The target is a domain-sized portion of a DNA polymerase from the Bacillaceae. The site is a largely hydrophobic patch where helices meet stretches of loop, and the binder is a nanobody of 126 residues. All structures and effects described here come from a prediction model, so real binding may differ.

Target sequence: MKTINIDIETYSSVDLAKSGVYRYVEADDFEVMLFAYSVDSGPVQVIDLANCESIPSEIEQAIFNENITKWAFNAQFERICLSKHFKRDLSPVDWRCTMVWSAYLGLPLSLEGAAMVTGADKQKLSEGKDLIRFFSIPCKPTKTNGGRTRNLKEHDPNRWERFKAYNRRDVETEIAIQEKLSKFPMPEAEWNNYFLDQLINDRGIKLDLELVAQAIKCDDLIRGELISRMKEITRLQPYERNY

Starting nanobody: QVQLVESGGGLVQAGGSLRLSCAVSGRIFDRGTLGWFRQAPGKEREFVATILLAFDYTLYADSVKGRFTISRDTAKNMVFLQMNSLKIEDTALYYCAVQEKPPLSLSSPYYGMDYWGQGTQVTVSS

In silico complex, binder last:
Amino acid sequence: MKTINIDIETYSSVDLAKSGVYRYVEADDFEVMLFAYSVDSGPVQVIDLANCESIPSEIEQAIFNENITKWAFNAQFERICLSKHFKRDLSPVDWRCTMVWSAYLGLPLSLEGAAMVTGADKQKLSEGKDLIRFFSIPCKPTKTNGGRTRNLKEHDPNRWERFKAYNRRDVETEIAIQEKLSKFPMPEAEWNNYFLDQLINDRGIKLDLELVAQAIKCDDLIRGELISRMKEITRLQPYERNY
Amino acid sequence: QVQLVESGGGLVQAGGSLRLSCAVSGRIFDRGTLGWFRQAPGKEREFVATILLAFDYTLYADSVKGRFTISRDTAKNMVFLQMNSLKIEDTALYYCAVQEKPPLSLSSPYYGMDYWGQGTQVTVSS
């Protein structure tokens, strides 16, 4: 086993676009509902965590194995969500991001856009937006829904099956994109820049208060770089999920 | 330093054709986007056409689809805009631009172009 491609579906009452992934996973109701994976670009498996299925032990071990490369489209999302799910930190140095690879080549930052431009998938993924709105974010209570604030699998089992199919298809689509991108490999120096950026992002909230204390002593260069990286993090919110 | 120089503008009758050229100097771009934008008097600059370099994928504004064609010559480090079936509303100052950052969407403005040309005037008369 050399690589795993991963896509997850999650729930949180925290708005991901507004608050970012680090706050998103700290919601009391945060949950990883679906886990789709492919080993070495093989057939995709979908684990229905909401239906009491379990991630196989060899796959969980692989997630924590430094010698196995984990791939996702917007891999920060999967890494931070899975760190919370397993209650164990995942280092960015063995995670690679197909969205970052697409960005290096000047391609769109969404899974749909990258697939279209590369010729990896001609079918639209528009159904996924409705499924994410239904299962992954809070709903408004109504008389019809009995006052609930969250839709569960039992509230629409047919949509749940489509949601699992969407989860599988996203992994298949990422693999197809990677096959096209392989003609234009991202240099290891650029991957090292990505790993460093992820390490900085993981520490960014902790450093905000320290940055204020140091700003009087530091020149504009250090402060300017941190402000620029904070703006970049905000802009890279997950268009890729077509959420 | 990177420079972009547009040429091929001029006066043309409605229904006519023009070919714009953009010479890129100082650097060869092998990834990111090259494209054409335009600005009519009193209006905001708008996207016309781009080519995403890694896959030669072309994008067009809805207003020019089927009439305009973007292309490039990598050996000469040039990009072109073939404009057919020109309309009076195509009158504008046309800019060549390049960016290495990804587009925000397939149909919207990018984060911001890194380099701009000076522009070439296209005037379409009735």

Residues are numbered sequentially along each chain, without an antibody numbering scheme. At the start, the nanobody's CDR1 loop meets target Tyr104 and Leu105. CDR2 covers target Leu107, Met116, Val117, Thr118, Lys180, Leu181 and Phe184, while CDR3 reaches target Ala103 and Pro108. Every mutation is in the nanobody, and each mutant is compared with the baseline, the best design up to that point.

Problem: What happens when Leu52 in CDR2 is changed to Phe?

Solution: The modelled interface improves greatly. Leu52 rests against target Leu107 and Val117, and Phe keeps both while also reaching Pro108. The broad aromatic ring probably covers this nonpolar surface more fully. Phe52 enters the baseline.

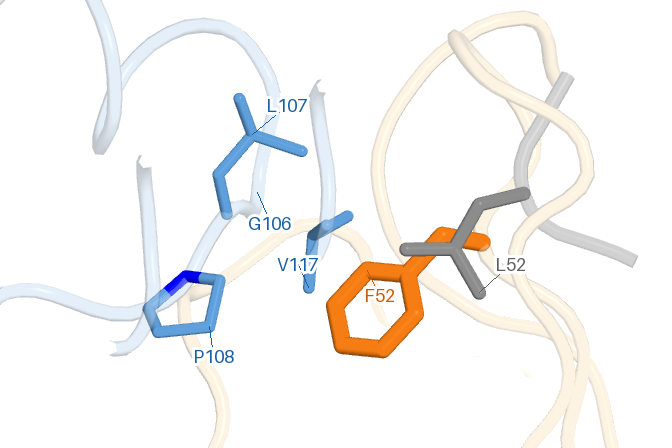
Leu52 to Phe, with the old side chain in gray, the new one in orange, and target Gly106, Leu107, Pro108 and Val117 in blue. Only one of the repeated predictions is pictured each time, with dashes for its possible hydrogen bonds; the discussion ignores those that don't recur across predictions.

Problem: How does Ala54 to Ile, also in CDR2, compare?

Solution: The calculation has no real preference. Ala54 touches target Phe184, Ile adds target Leu105, and binder Arg31 gains a hydrogen bond to target Tyr104. The larger hydrophobic side chain fits, but the added contacts bring no clear advantage, and the baseline stands.

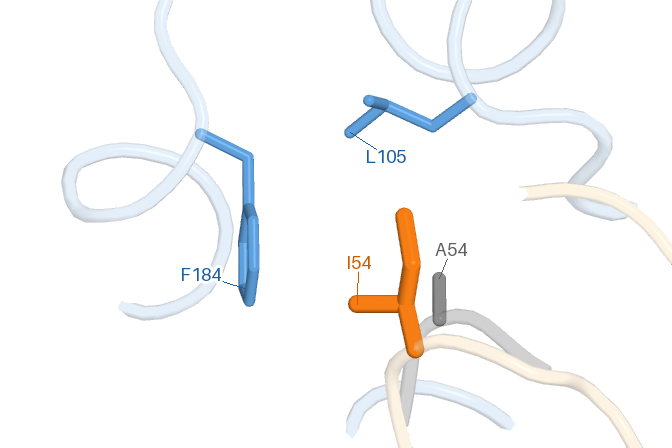
Ala54 to Ile beside target Leu105 and Phe184.

Problem: What is the effect of Ser105 to Asp in CDR3?

Solution: Predicted binding is about the same. Ser105 has no lasting contact, and Asp only grazes target Pro108 and Ser110. Binder Phe52 and Pro102 pick up target Gly106, and binder Phe55 picks up target Val117, without changing the outcome. The charge seems tolerated at this edge of the interface, but the mutation is not kept.

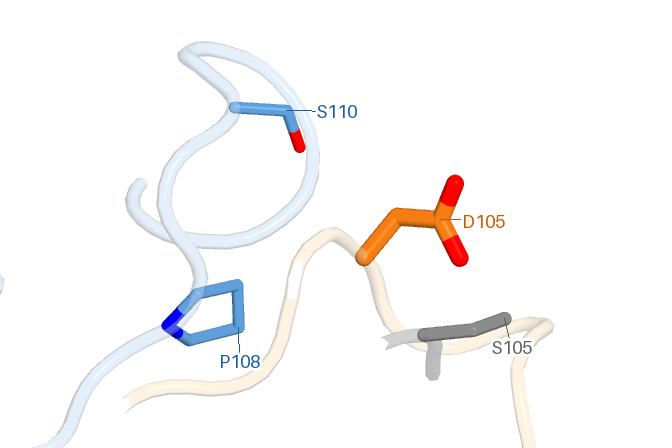
Ser105 to Asp near target Pro108 and Ser110.

Problem: What follows from Phe52 to Leu together with Phe55 to Asn, both in CDR2?

Solution: The mutant is strongly disfavored by the calculation, which can no longer place it with confidence. Returning to Leu52 undoes the earlier gain. Phe55 had lain against target Leu107, Thr118, Lys180, Leu181 and Phe184, a surface poorly suited to a small polar amide. Since the starting design docks with Leu52, Asn55 probably adds to the damage. Both Phe residues stay.

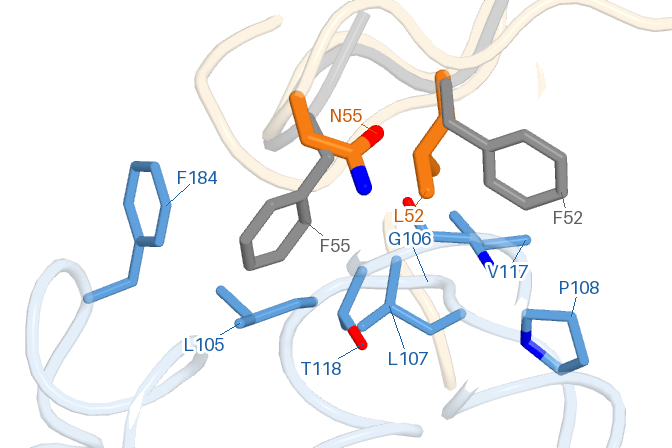
Phe52 to Leu and Phe55 to Asn, laid onto the earlier pose, with target residues including Leu107, Pro108, Val117 and Phe184.

Problem: How does the nanobody fare with Leu104 to Pro and Ser105 to Asp in CDR3?

Solution: It is predicted to bind better. Leu104 had no stable contact, whereas the Pro104 backbone hydrogen-bonds to the target backbone at Leu109 and Ser110. Binder Pro103 also gains a backbone bond to target Leu109, and Asp105 again just brushes target Pro108 and Ser110. Because Asp105 alone made no difference, Pro104 is the likelier cause, perhaps by stiffening CDR3 in a shape that matches the target loop. Both mutations are carried forward.

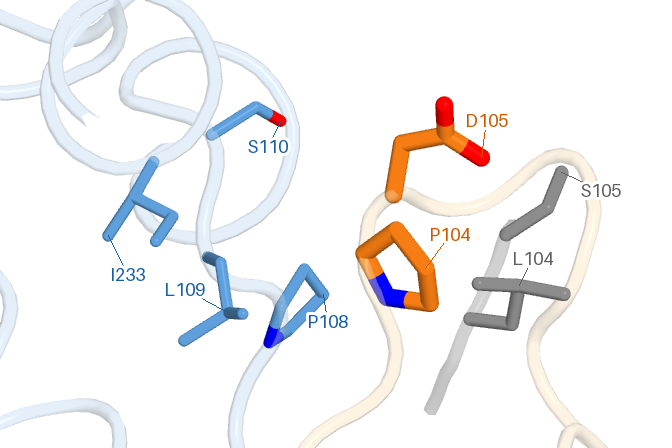
Leu104 to Pro and Ser105 to Asp, with target Pro108, Leu109, Ser110 and Ile233.

Problem: What does Pro102 to Leu do in the same loop?

Solution: The modelled interface deteriorates sharply. Pro102 nestles against target Ala103, Gly106 and Leu109. With Leu, the nanobody adopts another pose, in which this residue merely skims target Tyr243. Both side chains are nonpolar, so the compact ring or its restraint on the backbone is probably what matters. Pro102 is retained.

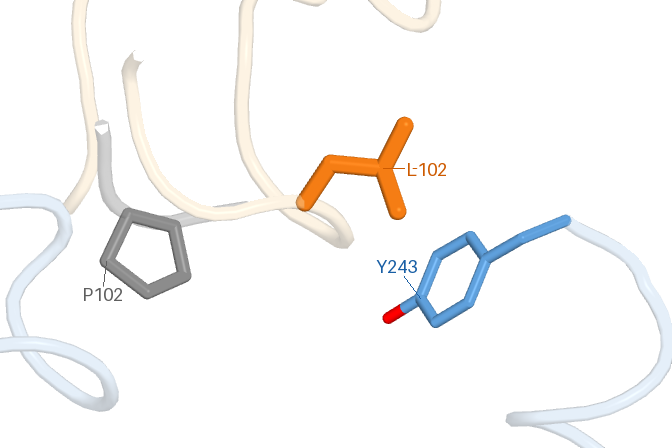
Pro102 to Leu near target Tyr243, with the old binder laid onto the new pose.

Problem: What comes of pairing Arg31 to Ile in CDR1 with Asp105 to Asn in CDR3?

Solution: Predicted binding is far worse. Ile31 still contacts target Tyr104 and Leu105, but cannot make Arg's side-chain hydrogen bond to Tyr104. The pose changes, leaving Asn105 faintly touching target Asp197 and Arg229 instead of Pro108 and Ser110. The lost bond may contribute, though the two mutations cannot be separated. Neither is kept.

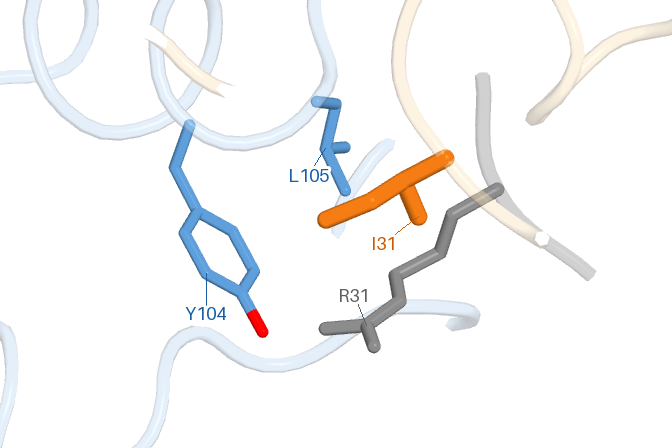
Arg31 to Ile beside target Tyr104 and Leu105.

Problem: How do Phe52 to Asn in CDR2 and Lys101 to Arg in CDR3 affect the design?

Solution: The calculation heavily disfavors them. In an altered pose, Asn52 trades the ring's packing on target Leu107, Pro108 and Val117 for hydrogen bonds to the backbone of target Leu105 and Gly106. Arg101 forms a salt bridge with target Glu190, where Lys had no steady partner. These polar contacts apparently cannot replace the hydrophobic cover, although either mutation could be responsible. The baseline holds.

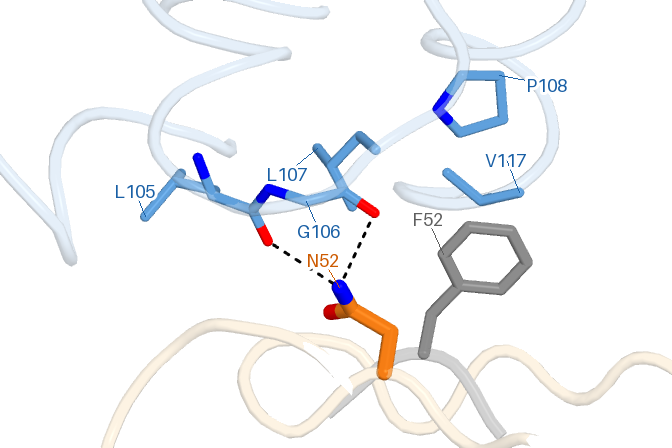
Phe52 to Asn, with target Leu105, Gly106, Leu107, Pro108 and Val117.

Problem: What is expected from Phe55 to Leu in CDR2 combined with Pro102 to Gly in CDR3?

Solution: This mutant is predicted to bind much worse, and no reliable pose emerges. Leu offers less surface than Phe to the patch around target Leu107, Val117, Leu181 and Phe184. Gly removes the ring that sat against target Ala103, Gly106 and Leu109, and may loosen the loop. Either change could explain the result, and both are dropped.

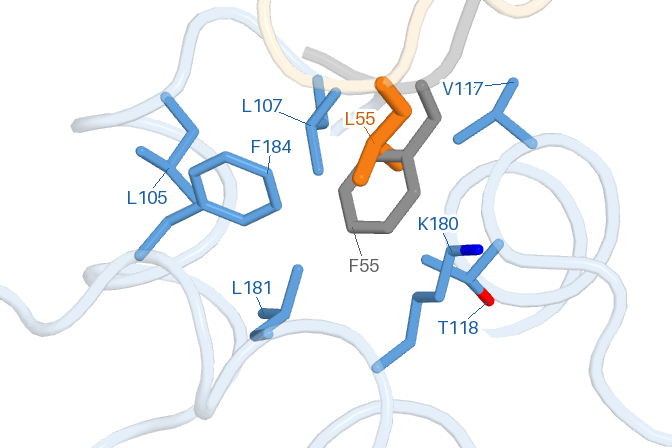
Phe55 to Leu among target residues including Leu107, Val117, Leu181 and Phe184.

Problem: What happens with Asp105 to Tyr and Leu106 to Asp in CDR3?

Solution: A large deterioration appears in the modelled interface. Binder Leu106 had packed against target Pro108, Gly113, Met116 and Val117, but Asp finds no lasting contact. The nanobody docks differently, with Tyr105 against target Tyr194 and Asp197. Burying a carboxylate on a nonpolar surface is costly, which makes Asp106 a plausible culprit, though it is not tested alone. The pair is discarded.

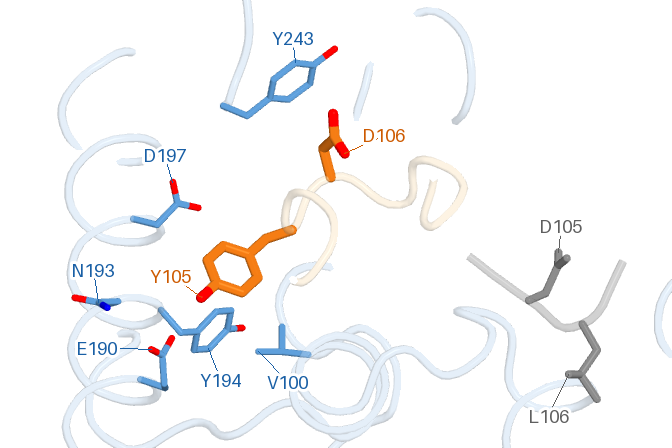
Asp105 to Tyr and Leu106 to Asp, with the old binder laid onto the new pose and target residues including Glu190, Tyr194 and Asp197.

Problem: How does the design respond to Arg31 to Leu and Gly32 to Val in CDR1?

Solution: It is strongly disfavored, and the model cannot settle on a pose. In the baseline, Arg31 hydrogen-bonds to target Tyr104 and lies against Tyr104 and Leu105, while Gly32 makes a backbone bond with target Leu105. Leu lacks Arg's polar tip, and Val branches close to the backbone, which could distort the loop. Their shares of the loss are unknown, and neither is adopted.

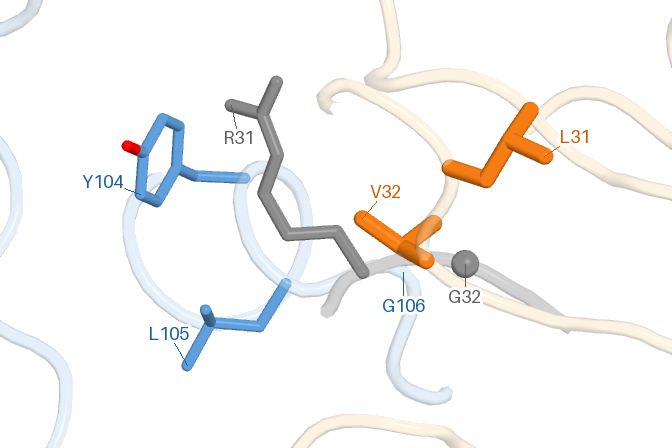
Arg31 to Leu and Gly32 to Val, with target Tyr104, Leu105 and Gly106.

Problem: What is the result of Ser107 to Asp in CDR3?

Solution: The modelled interface is essentially unchanged. Neither side chain makes steady contact with the target, so the added charge probably just faces solvent. The baseline keeps Ser107.

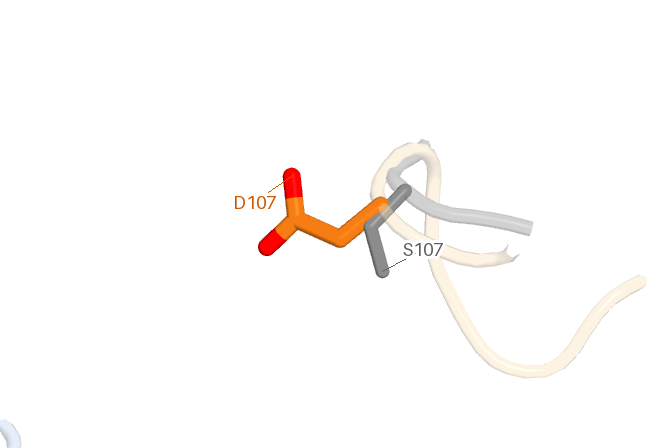
Ser107 to Asp, with the old binder laid onto the new pose and no target residue close enough to draw.

Problem: What does Tyr57 to Lys do in CDR2?

Solution: Predicted binding falls a long way. Lys still touches target Met116 and Val117, as Tyr did, but binder Phe55 loses target Val117 and binder Pro102 loses target Gly106. A flexible, charged chain probably covers this hydrophobic helix surface less well than a flat ring, even with the same partners. Tyr57 remains.

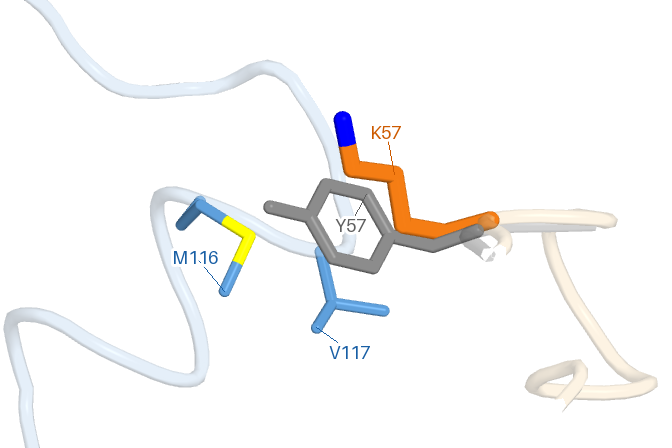
Tyr57 to Lys against target Met116 and Val117.

Problem: How does Gly32 to Leu in CDR1 fare alongside Ala54 to Ile in CDR2?

Solution: The calculation favors this mutant. Ile54 again extends from target Phe184 to Leu105, while Leu32 gives up Gly's backbone bond to target Leu105 and has no stable target contact. Binder Gln99 gains a hydrogen bond to the backbone of target Gly106, and binder Arg31 stops packing on target Tyr104. Ile54 alone was neutral on an earlier baseline, so the gain may come from Leu32 subtly repositioning the loops, or from the combination. Both join the baseline.

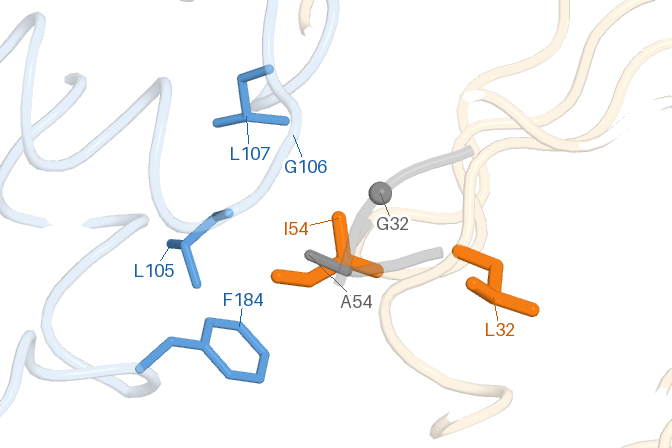
Gly32 to Leu and Ala54 to Ile, with target Leu105, Gly106, Leu107 and Phe184.

Problem: What follows from Asp56 to Gly in CDR2?

Solution: The mutant is predicted to bind worse. Neither residue has steady contact with the target, yet binder Phe52 loses target Leu107 and Gln99 loses its bond to target Gly106, while Arg31 regains target Tyr104. The effect seems indirect: Gly may loosen the loop between Phe55 and Tyr57. Asp56 stays.

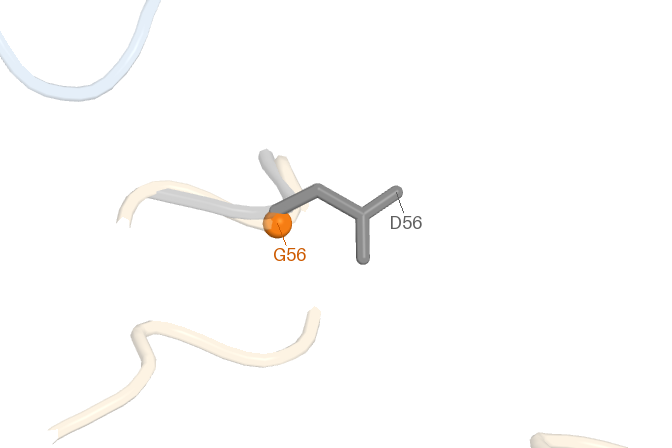
Asp56 to Gly, with the old binder laid onto the new pose and no target residue near enough to show.

Problem: What is the effect of Pro103 to Ala with Pro104 to Ser in CDR3?

Solution: The modelled interface deteriorates markedly. Ala103 keeps the backbone bond to target Leu109 but loses the packing on target Pro108. Ser104 loses the backbone bond to target Ser110 and only brushes that loop. Binder Phe52, Gln99 and Leu106 also lose target Leu107, Gly106 and Val117, respectively. This fits the idea that the prolines hold CDR3 in shape, and both are retained.

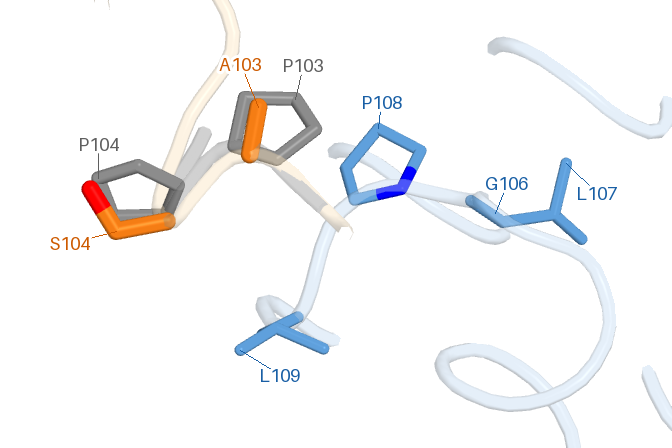
Pro103 to Ala and Pro104 to Ser, with target Gly106, Leu107, Pro108 and Leu109.

Problem: How do Lys101 to Arg and Gly112 to Asp, both in CDR3, compare with the baseline?

Solution: They are strongly disfavored by the calculation. Neither position has steady target contact before or after. Binder Phe52 loses target Leu107 and Gln99 loses its bond to target Gly106, while Arg31 regains target Tyr104. These shifts do little to explain so large a loss, though a change in loop shape is possible. The baseline is unchanged.

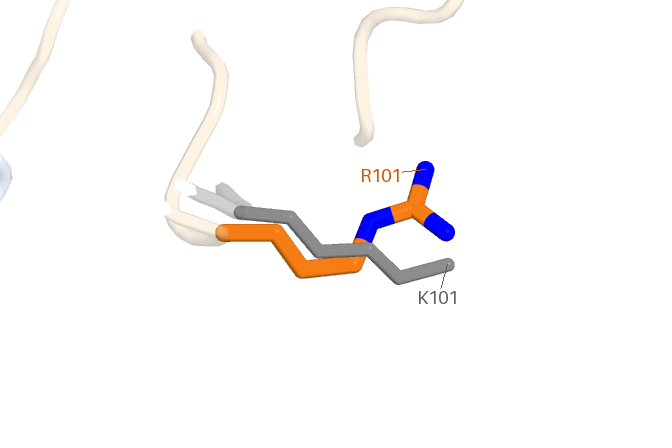
Lys101 to Arg, with no target residue within drawing distance.

The best design overall carries Gly32 to Leu, Leu52 to Phe, Ala54 to Ile, Leu104 to Pro and Ser105 to Asp. It is predicted to bind far better than the starting nanobody, and its interface is modelled with confidence.

Final nanobody: QVQLVESGGGLVQAGGSLRLSCAVSGRIFDRLTLGWFRQAPGKEREFVATIFLIFDYTLYADSVKGRFTISRDTAKNMVFLQMNSLKIEDTALYYCAVQEKPPPDLSSPYYGMDYWGQGTQVTVSS

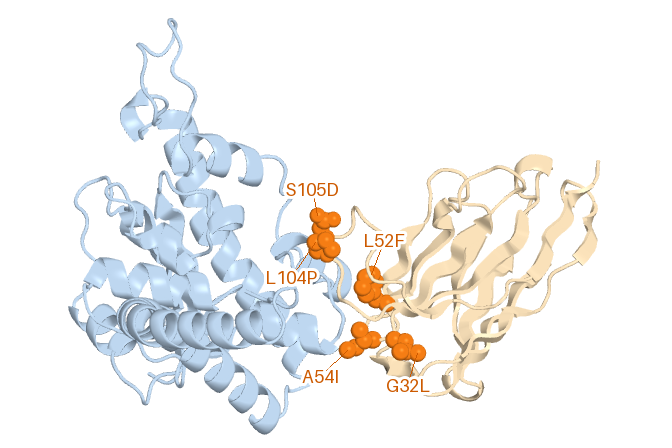
The final complex, with the target in pale blue, the binder in pale orange and the side chains that differ from the start as orange spheres.

For this target, the predictions favor broad hydrophobic cover from CDR2. Binder Phe52 lies over target Leu107, Pro108 and Val117, Phe55 spans the patch from target Leu107 to Phe184, and Tyr57 covers target Met116 and Val117. Ile54 fits beside target Leu105 and Phe184, though it shows no benefit alone.

In CDR3, they favor prolines at binder positions 102 to 104, which pack along the target loop and pair with its backbone at Leu109 and Ser110. Binder Leu106 supplies a nonpolar side chain against target Pro108, Gly113, Met116 and Val117, and Gln99 bonds to the backbone of target Gly106. In CDR1, Arg31 rests on target Leu105, although its replacements are only tested with other mutations. Binder positions 105 and 107 tolerate Asp.

The predictions argue against small polar or charged residues at the hydrophobic contact positions and against replacing the CDR3 prolines. They also call for care at binder Asp56, Lys101 and Gly112, where mutants fare worse even though these residues have no steady hold on the target.